User: The target is a cupin from a Thermoproteota archaeon.

Target sequence: MPKRLVEKPWGREFLIVDEPEYAAKILEMREGKPTSLHFHPLKKETLYVVSGRLRVETSERDYELSPGDEVTIEPGTEHRIVPLEDSQVLEVSTQPKDDTVRVSDPYRRAKVEKVA

Starting nanobody, numbered sequentially: QVKLEESGGGLVQAGGSLRLSCAASGSTISTYNMGWFRQAPGKEREFVADIQESEDRTYYADSVKGRFTIYRDNYKNTVYLQMNSLKPEDTAVYYCNANDPDTEEMYWGQGTQVTVSS

Modelled complex:
């Protein structure tokens, strides 16, 4: 049983493990619904594809992942997850599990003065 | 729906201090992650500081850690950035940001100019 469920614009997030040293989540991600571009100041995470297919865009390079593939995202690396199909993803990570800093929002434009 | 207005920027000598304010209207900031980003001419916008809605946990870019402090006053619906020991490389337009951690929606202010002279 998940410890916590959070509805997201890209799908759903289930917290399944919450230990002092590490955490795990299941991400149910919908085709064509990317996450925000974001980073984690402290959290190191590995994304493992259980089903579906996704692209992970990072500041260094992009990854295409199929079932059985994984990518490890180091703290401070800006990234966005782009589901190419409906996907189920296991996220395992260090703590803190919830230190997300968002850089941009694919679903709504913030009010920002033009920046040259 | 959240509108953000930065103030407190200006010209300051290297080694000086400045406090930026970001007043919010339209919604209370108590449920948002709030942050500061900056953009110098010809550079990409970069992260400066963040204060999380959960337990007011704070995070800082390495370049400002120990010199800048982010804090908020939910009663005044305002987030602040105290900037000490300013350097010429801190010169930029500083933008306030609000991010709803559940919906992932982001709101940005218009920016306030900080200029640090040597």
């Amino acid at each position: 049983m998940p410890k916590r469920l959070v509805e997201k614009p890209w799908g759903r997030e289930f917290l399944i493990v919450d230990e002092p040293e590490y955490a795990a989540k299941i991400l149910e991600m919908r085709e064509g619904k990317p996450t925000s571009l974001h980073f984690h100041p402290l959290k190191k995470e590995t994304l493992y594809v259980v089903s579906g297919r996704l692209r992970v865009e990072t500041s260094e390079r992009d990854y295409e992942l199929s079932p059985g593939d994984e990518v490890t995202i180091e703290p401070g690396t800006e990234h966005r997850i782009v589901p190419l199909e409906d996907s189920q993803v296991l996220e395992v990570s260090t703590q803190p599990k919830d230190d997300t800093v968002r850089v941009s929002d694919p679903y709504r434009r913030a009010k920002v003065e033009k920046v040259a | 729906q959240v509108k953000l207005e930065e103030s407190g920027g200006g010209l300051v000598q290297a080694g000086g201090s400045l406090r930026l304010s970001c007043a919010a209207s339209g919604s209370t900031i108590s449920t948002y992650n709030m942050g500061w980003f900056r953009q110098a001419p010809g550079k990409e916008r970069e992260f400066v500081a963040d204060i999380q809605e959960s337990e007011d946990r704070t995070y800082y870019a390495d370049s400002v850690k120990g010199r800048f402090t982010i804090y908020r006053d939910n009663y005044k619906n305002t987030v602040y950035l105290q900037m000490n020991s300013l350097k010429p490389e801190d010169t930029a337009v500083y933008y306030c940001n609000a991010n709803d951690p559940d919906t992932e929606e982001m709101y940005w202010g218009q920016g306030t100019q900080v200029t640090v002279s040597s």

Reply: All structures and binding effects here come from computation, not from measurement.

User: What does Q52R do in the first trial?

Reply: It is predicted to be tolerated, with little change, so the baseline stays. Gln52 in the binder's CDR2 hydrogen-bonds to the backbone of target Thr100. Arginine keeps that bond and also reaches the backbone of target Asp98, but binder Arg57 loses its own bond there, so the gain and loss may cancel.

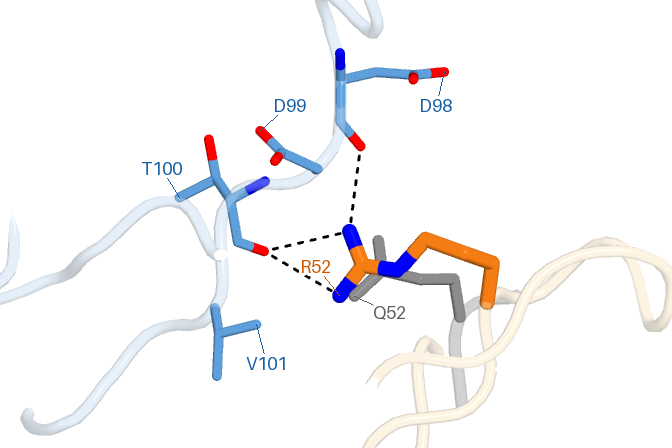
Q52R near target Asp98 and Thr100, with the old side chain gray, the new one orange and target residues blue. Here and below, any dashes link polar atoms that lie close in one sampled model; the description keeps to bonds found in a majority of the models.

User: What about Y59F, also in CDR2?

Reply: Computed binding goes up, making this the baseline. Without its hydroxyl, the ring still packs against target loop residues Pro41, Leu42 and Asp99. Nearby, binder Ser54 gains a hydrogen bond to target Asp98, while binder Arg57 gives up its backbone bond there and settles against target Pro96. The benefit may come from these neighbors.

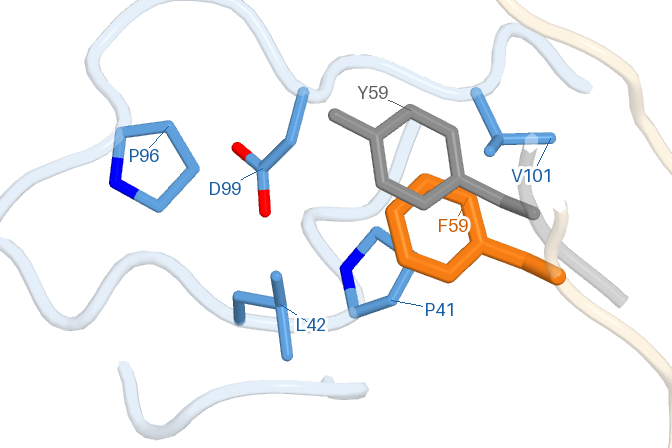
Y59F beside target Pro41, Leu42 and Asp99.

User: Suppose Q52K, F59Y, D100N and E104N are combined?

Reply: The set is predicted to be severely damaging and is dropped. No reliable binding pose emerges. In the baseline, CDR3's Glu104 forms salt bridges with target Lys8 and Arg102 and a hydrogen bond with target Trp10. Neutral asparagine cannot form those bridges, a plausible cause, though the edits are not separated.

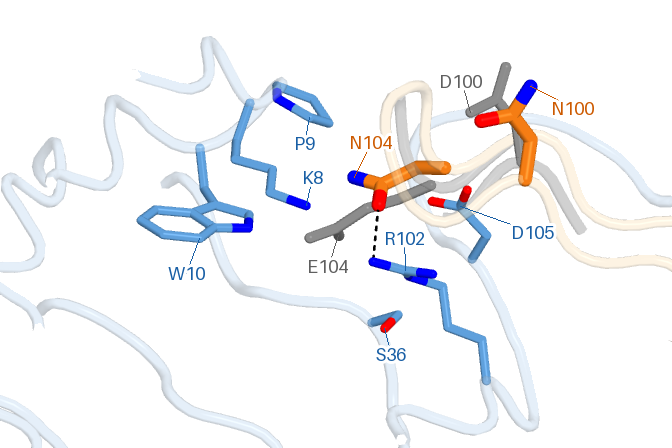
E104N and D100N near target Lys8, Trp10 and Arg102.

User: And Q52R, S54K, F59L and Y107F?

Reply: This variant comes out far behind in the prediction, with no dependable placement on the target. Q52R was tolerated alone on the starting design, so suspicion leans toward the others. Lysine replaces the serine bonded to target Asp98, and leucine removes the ring lying against target Pro41 and Leu42.

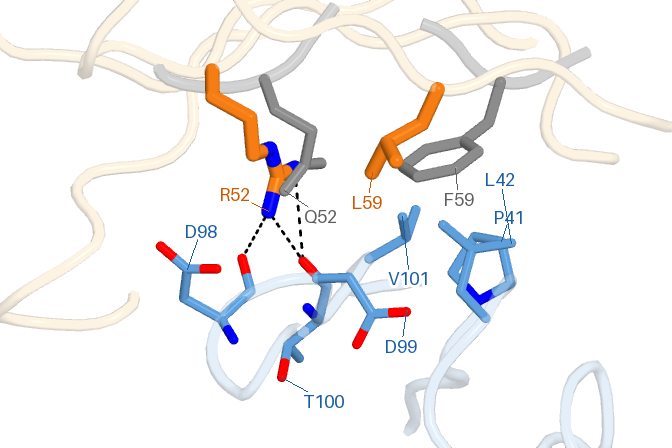
F59L and Q52R near target Pro41, Leu42 and Thr100.

User: How does M106V fare in CDR3?

Reply: Predicted binding is about level, and the baseline stays. Valine covers the same target stretch as methionine, Arg102 through Asp105, and adds a backbone hydrogen bond to target Asp105. Binder Phe37 gains packing on target Phe39 and Val101, but binder Ser54's hydrogen bond and Arg57's salt bridge to target Asp98 go, perhaps offsetting that.

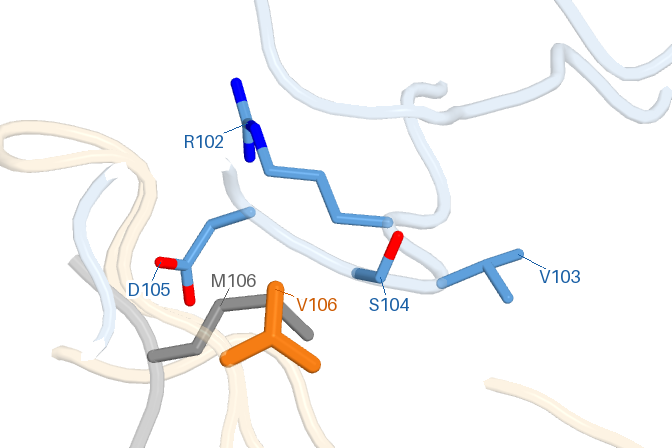
M106V along target Arg102 to Asp105.

User: What happens with N33D, R57S, F59L and N99R?

Reply: They are predicted to weaken binding greatly, and the model cannot place the nanobody with confidence. Serine cannot keep binder Arg57's salt bridge to target Asp98. Binder Asn99 hydrogen-bonds to target Arg102, so arginine there could bring two positive charges together. Either might contribute, as might losing the ring at 59.

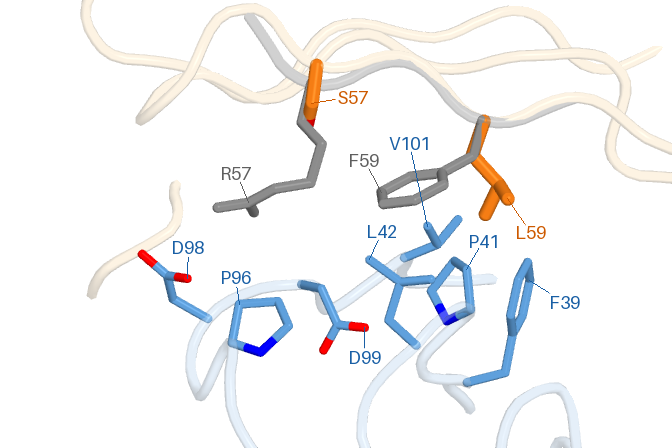
F59L and R57S, overlaid on the earlier pose, near target Pro41, Leu42 and Asp98.

User: Take N99E, D102I, T103N and Y107N, all in CDR3.

Reply: Computed binding goes down, so none is kept. Binder Glu99 makes a salt bridge with target Arg102 where asparagine made a hydrogen bond. However, replacing binder Asp102 with isoleucine loses a salt bridge to target Arg4 and packing on Val6, leaving only the backbone bond to Lys8. That may outweigh the new charge pair, though the other edits could matter too.

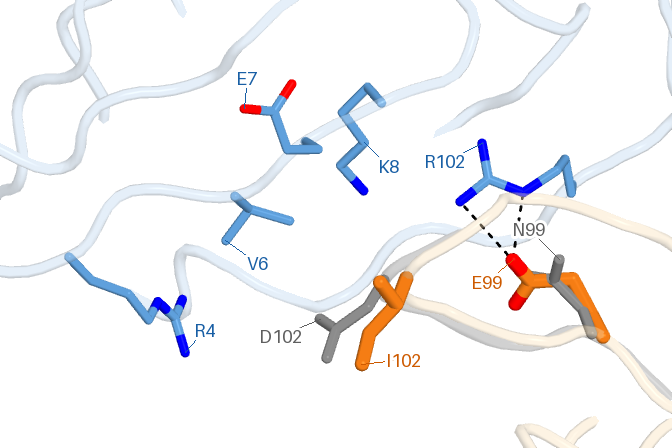
D102I and N99E near target Arg4, Lys8 and Arg102.

User: What about R57I, F59Y, D102E and M106P?

Reply: The combination is predicted to bind far more weakly, and its pose is uncertain. Isoleucine removes the charge that pairs with target Asp98. Proline restricts the binder's backbone where Met106 lies along the target strand, which could spoil the fit, but no edit is isolated.

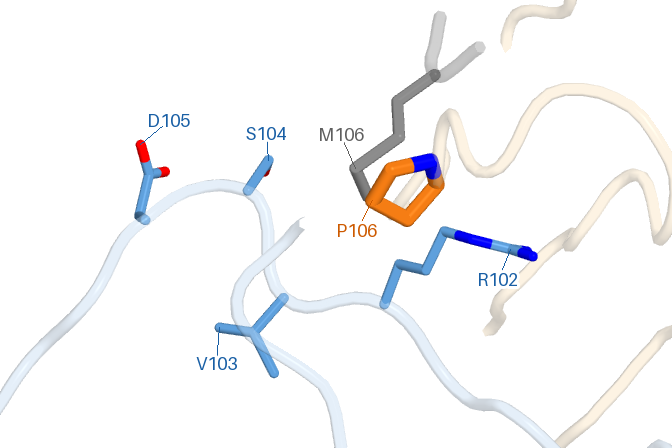
M106P beside target Arg102, Val103, Ser104 and Asp105.

User: And S54T, R57Y, F59T and E105G?

Reply: These fall far behind in the prediction, without a trustworthy pose. They alter the CDR2 residues holding target Asp98, shrink the ring against target Pro41 and Leu42 to a threonine, and remove the CDR3 side chain resting on target Arg109. Together, that may strip away too much support.

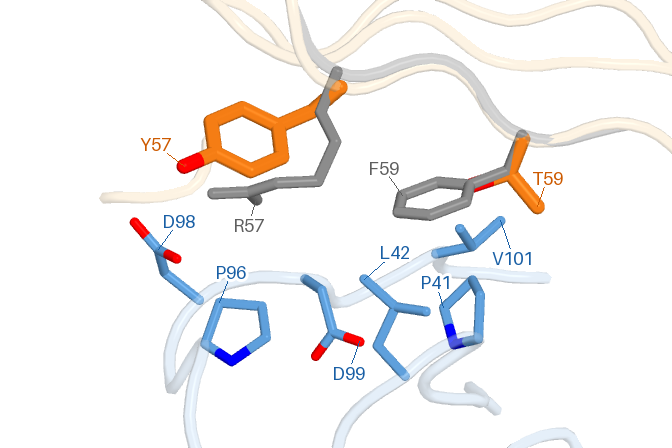
F59T and R57Y, overlaid on the earlier pose, near target Pro41, Leu42 and Asp98.

User: What does N99H do by itself?

Reply: It is predicted to be very damaging and is not kept. Binder Asn99 packs against and hydrogen-bonds to target Arg102, whereas with histidine no convincing complex forms. The bulkier ring may not fit among its present neighbors.

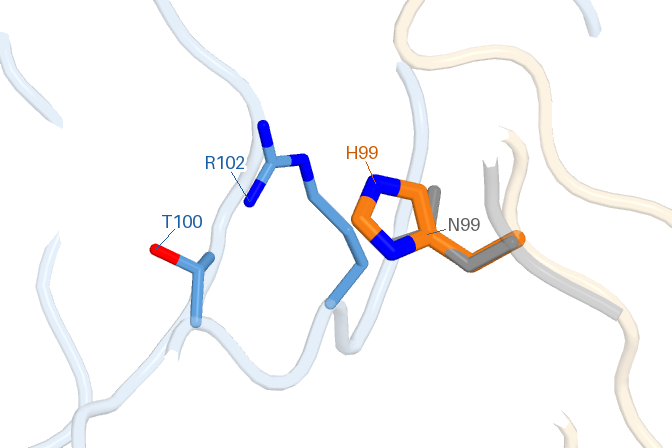
N99H near target Thr100 and Arg102.

User: How about M106F?

Reply: It is predicted to weaken binding, so methionine stays. Phenylalanine still touches target Arg102, Val103 and Asp105 but loses Ser104. Since both methionine and valine reach Ser104, a broad, rigid ring probably follows this strand less well than an aliphatic side chain.

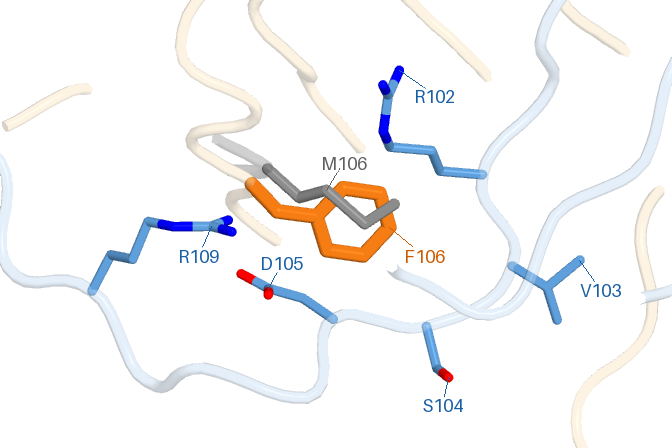
M106F along target Arg102 to Asp105.

User: What if N33G, N99H, E105D and M106V come together?

Reply: The set is predicted to be advantageous and becomes the baseline. Binder His99 hydrogen-bonds to target Arg102 and also packs on Val101, while binder Val106 lies along target Arg102 to Ser104. Binder Asn97 and Glu104 gain hydrogen bonds to the backbones of target Arg102 and Ser36, respectively, and binder Phe37 meets target Phe39.

There are costs: binder Asp105 sits near the like-charged target Asp105, and binder Phe47, Ser54 and Arg57 each lose contact. Because histidine was damaging alone in the prediction, it appears to depend on its companions. Glycine at CDR1 position 33, which makes no steady target contact, may give it room, but that is not tested separately.

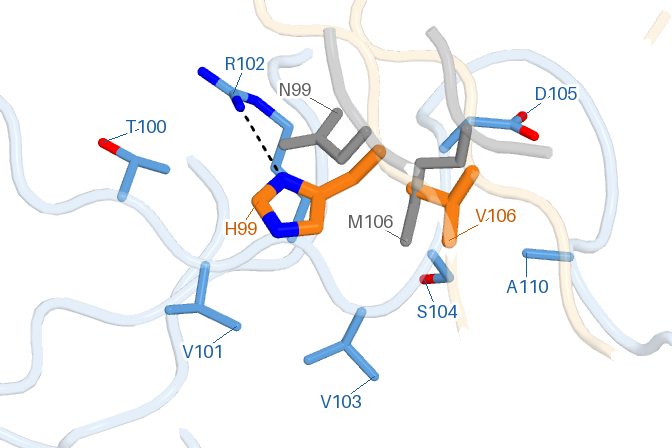
M106V and N99H beside target Val101 to Ser104.

User: From there, what do R57P, H99N, D102F and V106P do?

Reply: Computed binding drops sharply, no reliable pose remains, and the baseline holds. The prolines replace binder Arg57, salt-bridged to target Asp98, and binder Val106, packed on the target strand. They may distort both CDR2 and CDR3, although the other edits could share the blame.

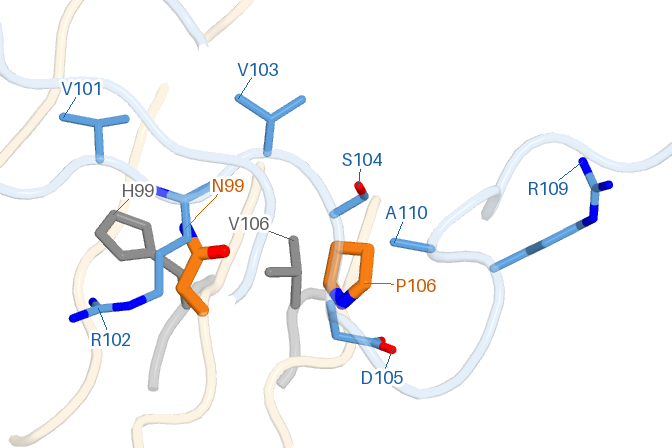
V106P and H99N, overlaid on the earlier pose, near target Val101 to Ser104.

User: And Y107G?

Reply: The nanobody is predicted to bind more weakly, so tyrosine stays. Binder Tyr107 only grazes target Arg108, and glycine makes no lasting contact, which explains little. Perhaps the ring steadies the base of CDR3, while glycine leaves it too flexible.

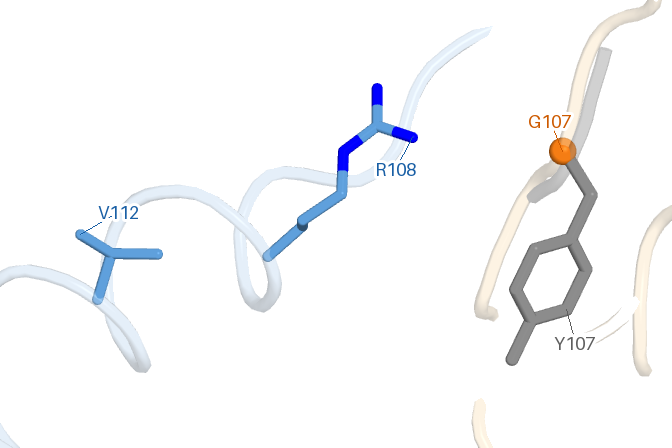
Y107G near target Arg108 and Val112.

User: What does F59Y do on this baseline?

Reply: It comes out ahead in the prediction and is carried forward. Tyrosine packs on target Pro41, Leu42 and Asp99, just as phenylalanine does. Elsewhere, binder Phe37 gains target Val101, and binder Arg57 loses its salt bridge to target Asp98. This reverses the earlier Y59F, so the hydroxyl's value seems to depend on the surrounding design, for reasons the contacts leave unclear.

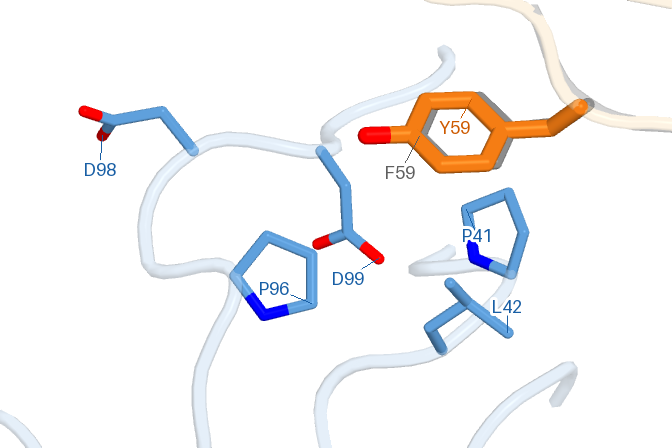
F59Y beside target Pro41, Leu42 and Asp99.

User: What about Y107W?

Reply: Computed binding is essentially unchanged, and the baseline stays. Neither ring touches the target consistently. Taken with the glycine result, this suggests that a large side chain here serves the binder's own structure.

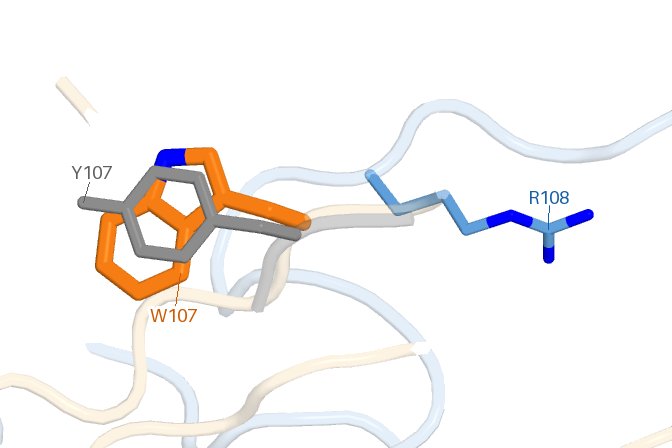
Y107W near target Arg108.

User: And E53G, S54E, D102K and Y107W together?

Reply: They are predicted to strengthen binding and form the new baseline. Binder positions 53, 54 and 107 have no steady target contact before or after, and binder Lys102 merely brushes target Glu7, Lys8 and Pro9, as aspartate did. The contacts do not explain the gain. Tryptophan alone changed little, so the other edits probably contribute, perhaps through loop shape or charge.

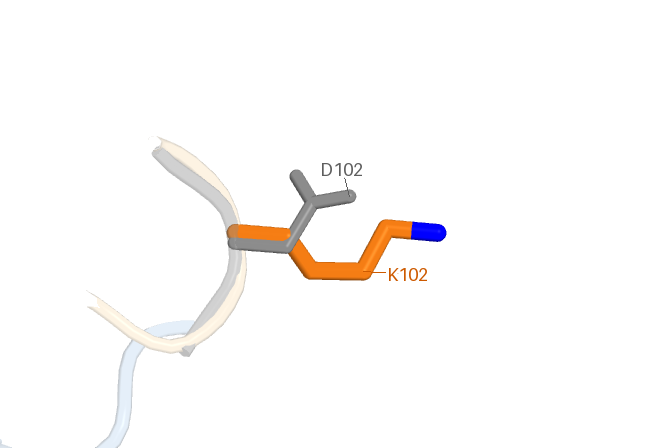
D102K, with no target residue close enough to be drawn.

User: Which design is best overall?

Reply: That last baseline, which has a confidently modelled interface and is predicted to bind far more tightly than the start. It carries N33G, E53G, S54E, N99H, D102K, E105D, M106V and Y107W, with position 59 back to tyrosine.

Final sequence: QVKLEESGGGLVQAGGSLRLSCAASGSTISTYGMGWFRQAPGKEREFVADIQGEEDRTYYADSVKGRFTIYRDNYKNTVYLQMNSLKPEDTAVYYCNAHDPKTEDVWWGQGTQVTVSS

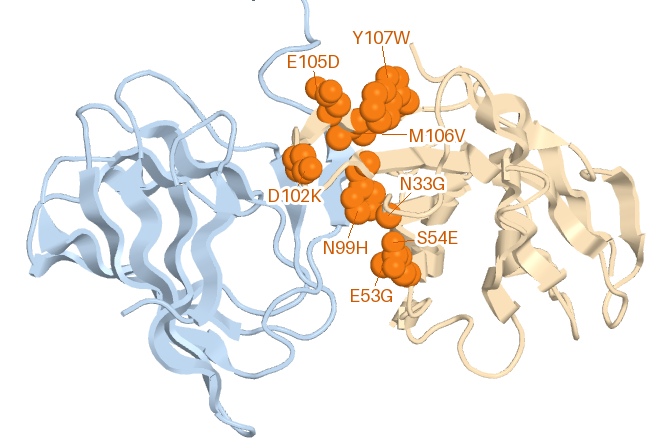
The final complex, with the target pale blue, the binder pale orange and side chains that differ from the start as orange spheres.

User: What does this target want from a binder?

Reply: The predictions favor covering the target strand from Val101 to Ser104 and holding the loops around it. In the binder's framework, aromatic Phe37 and Phe47 cover target Phe39 and Val101, and Trp108 rests on target Val103. In CDR2, they favor an aromatic ring at 59 against target Pro41 and Leu42, with hydrogen-bond donors at 52 and 57 for the backbone of target Thr100 and Asp98.

In CDR3, they favor an acidic residue at 104 for target Lys8 and Trp10, and methionine or valine at 106 along the strand. Binder Asn97 and Pro101 bond to the target backbone at Arg102 and Lys8, respectively. Position 99 suits a hydrogen-bonding partner for target Arg102, with histidine favored only alongside other edits, and 107 suits a large aromatic residue.

The predictions argue against phenylalanine at 106, glycine at 107 and histidine at 99 introduced alone. Proline at 106, a non-aromatic residue at 59, and removing Arg57 or Glu104 also look unfavorable, though these appear only in combined edits.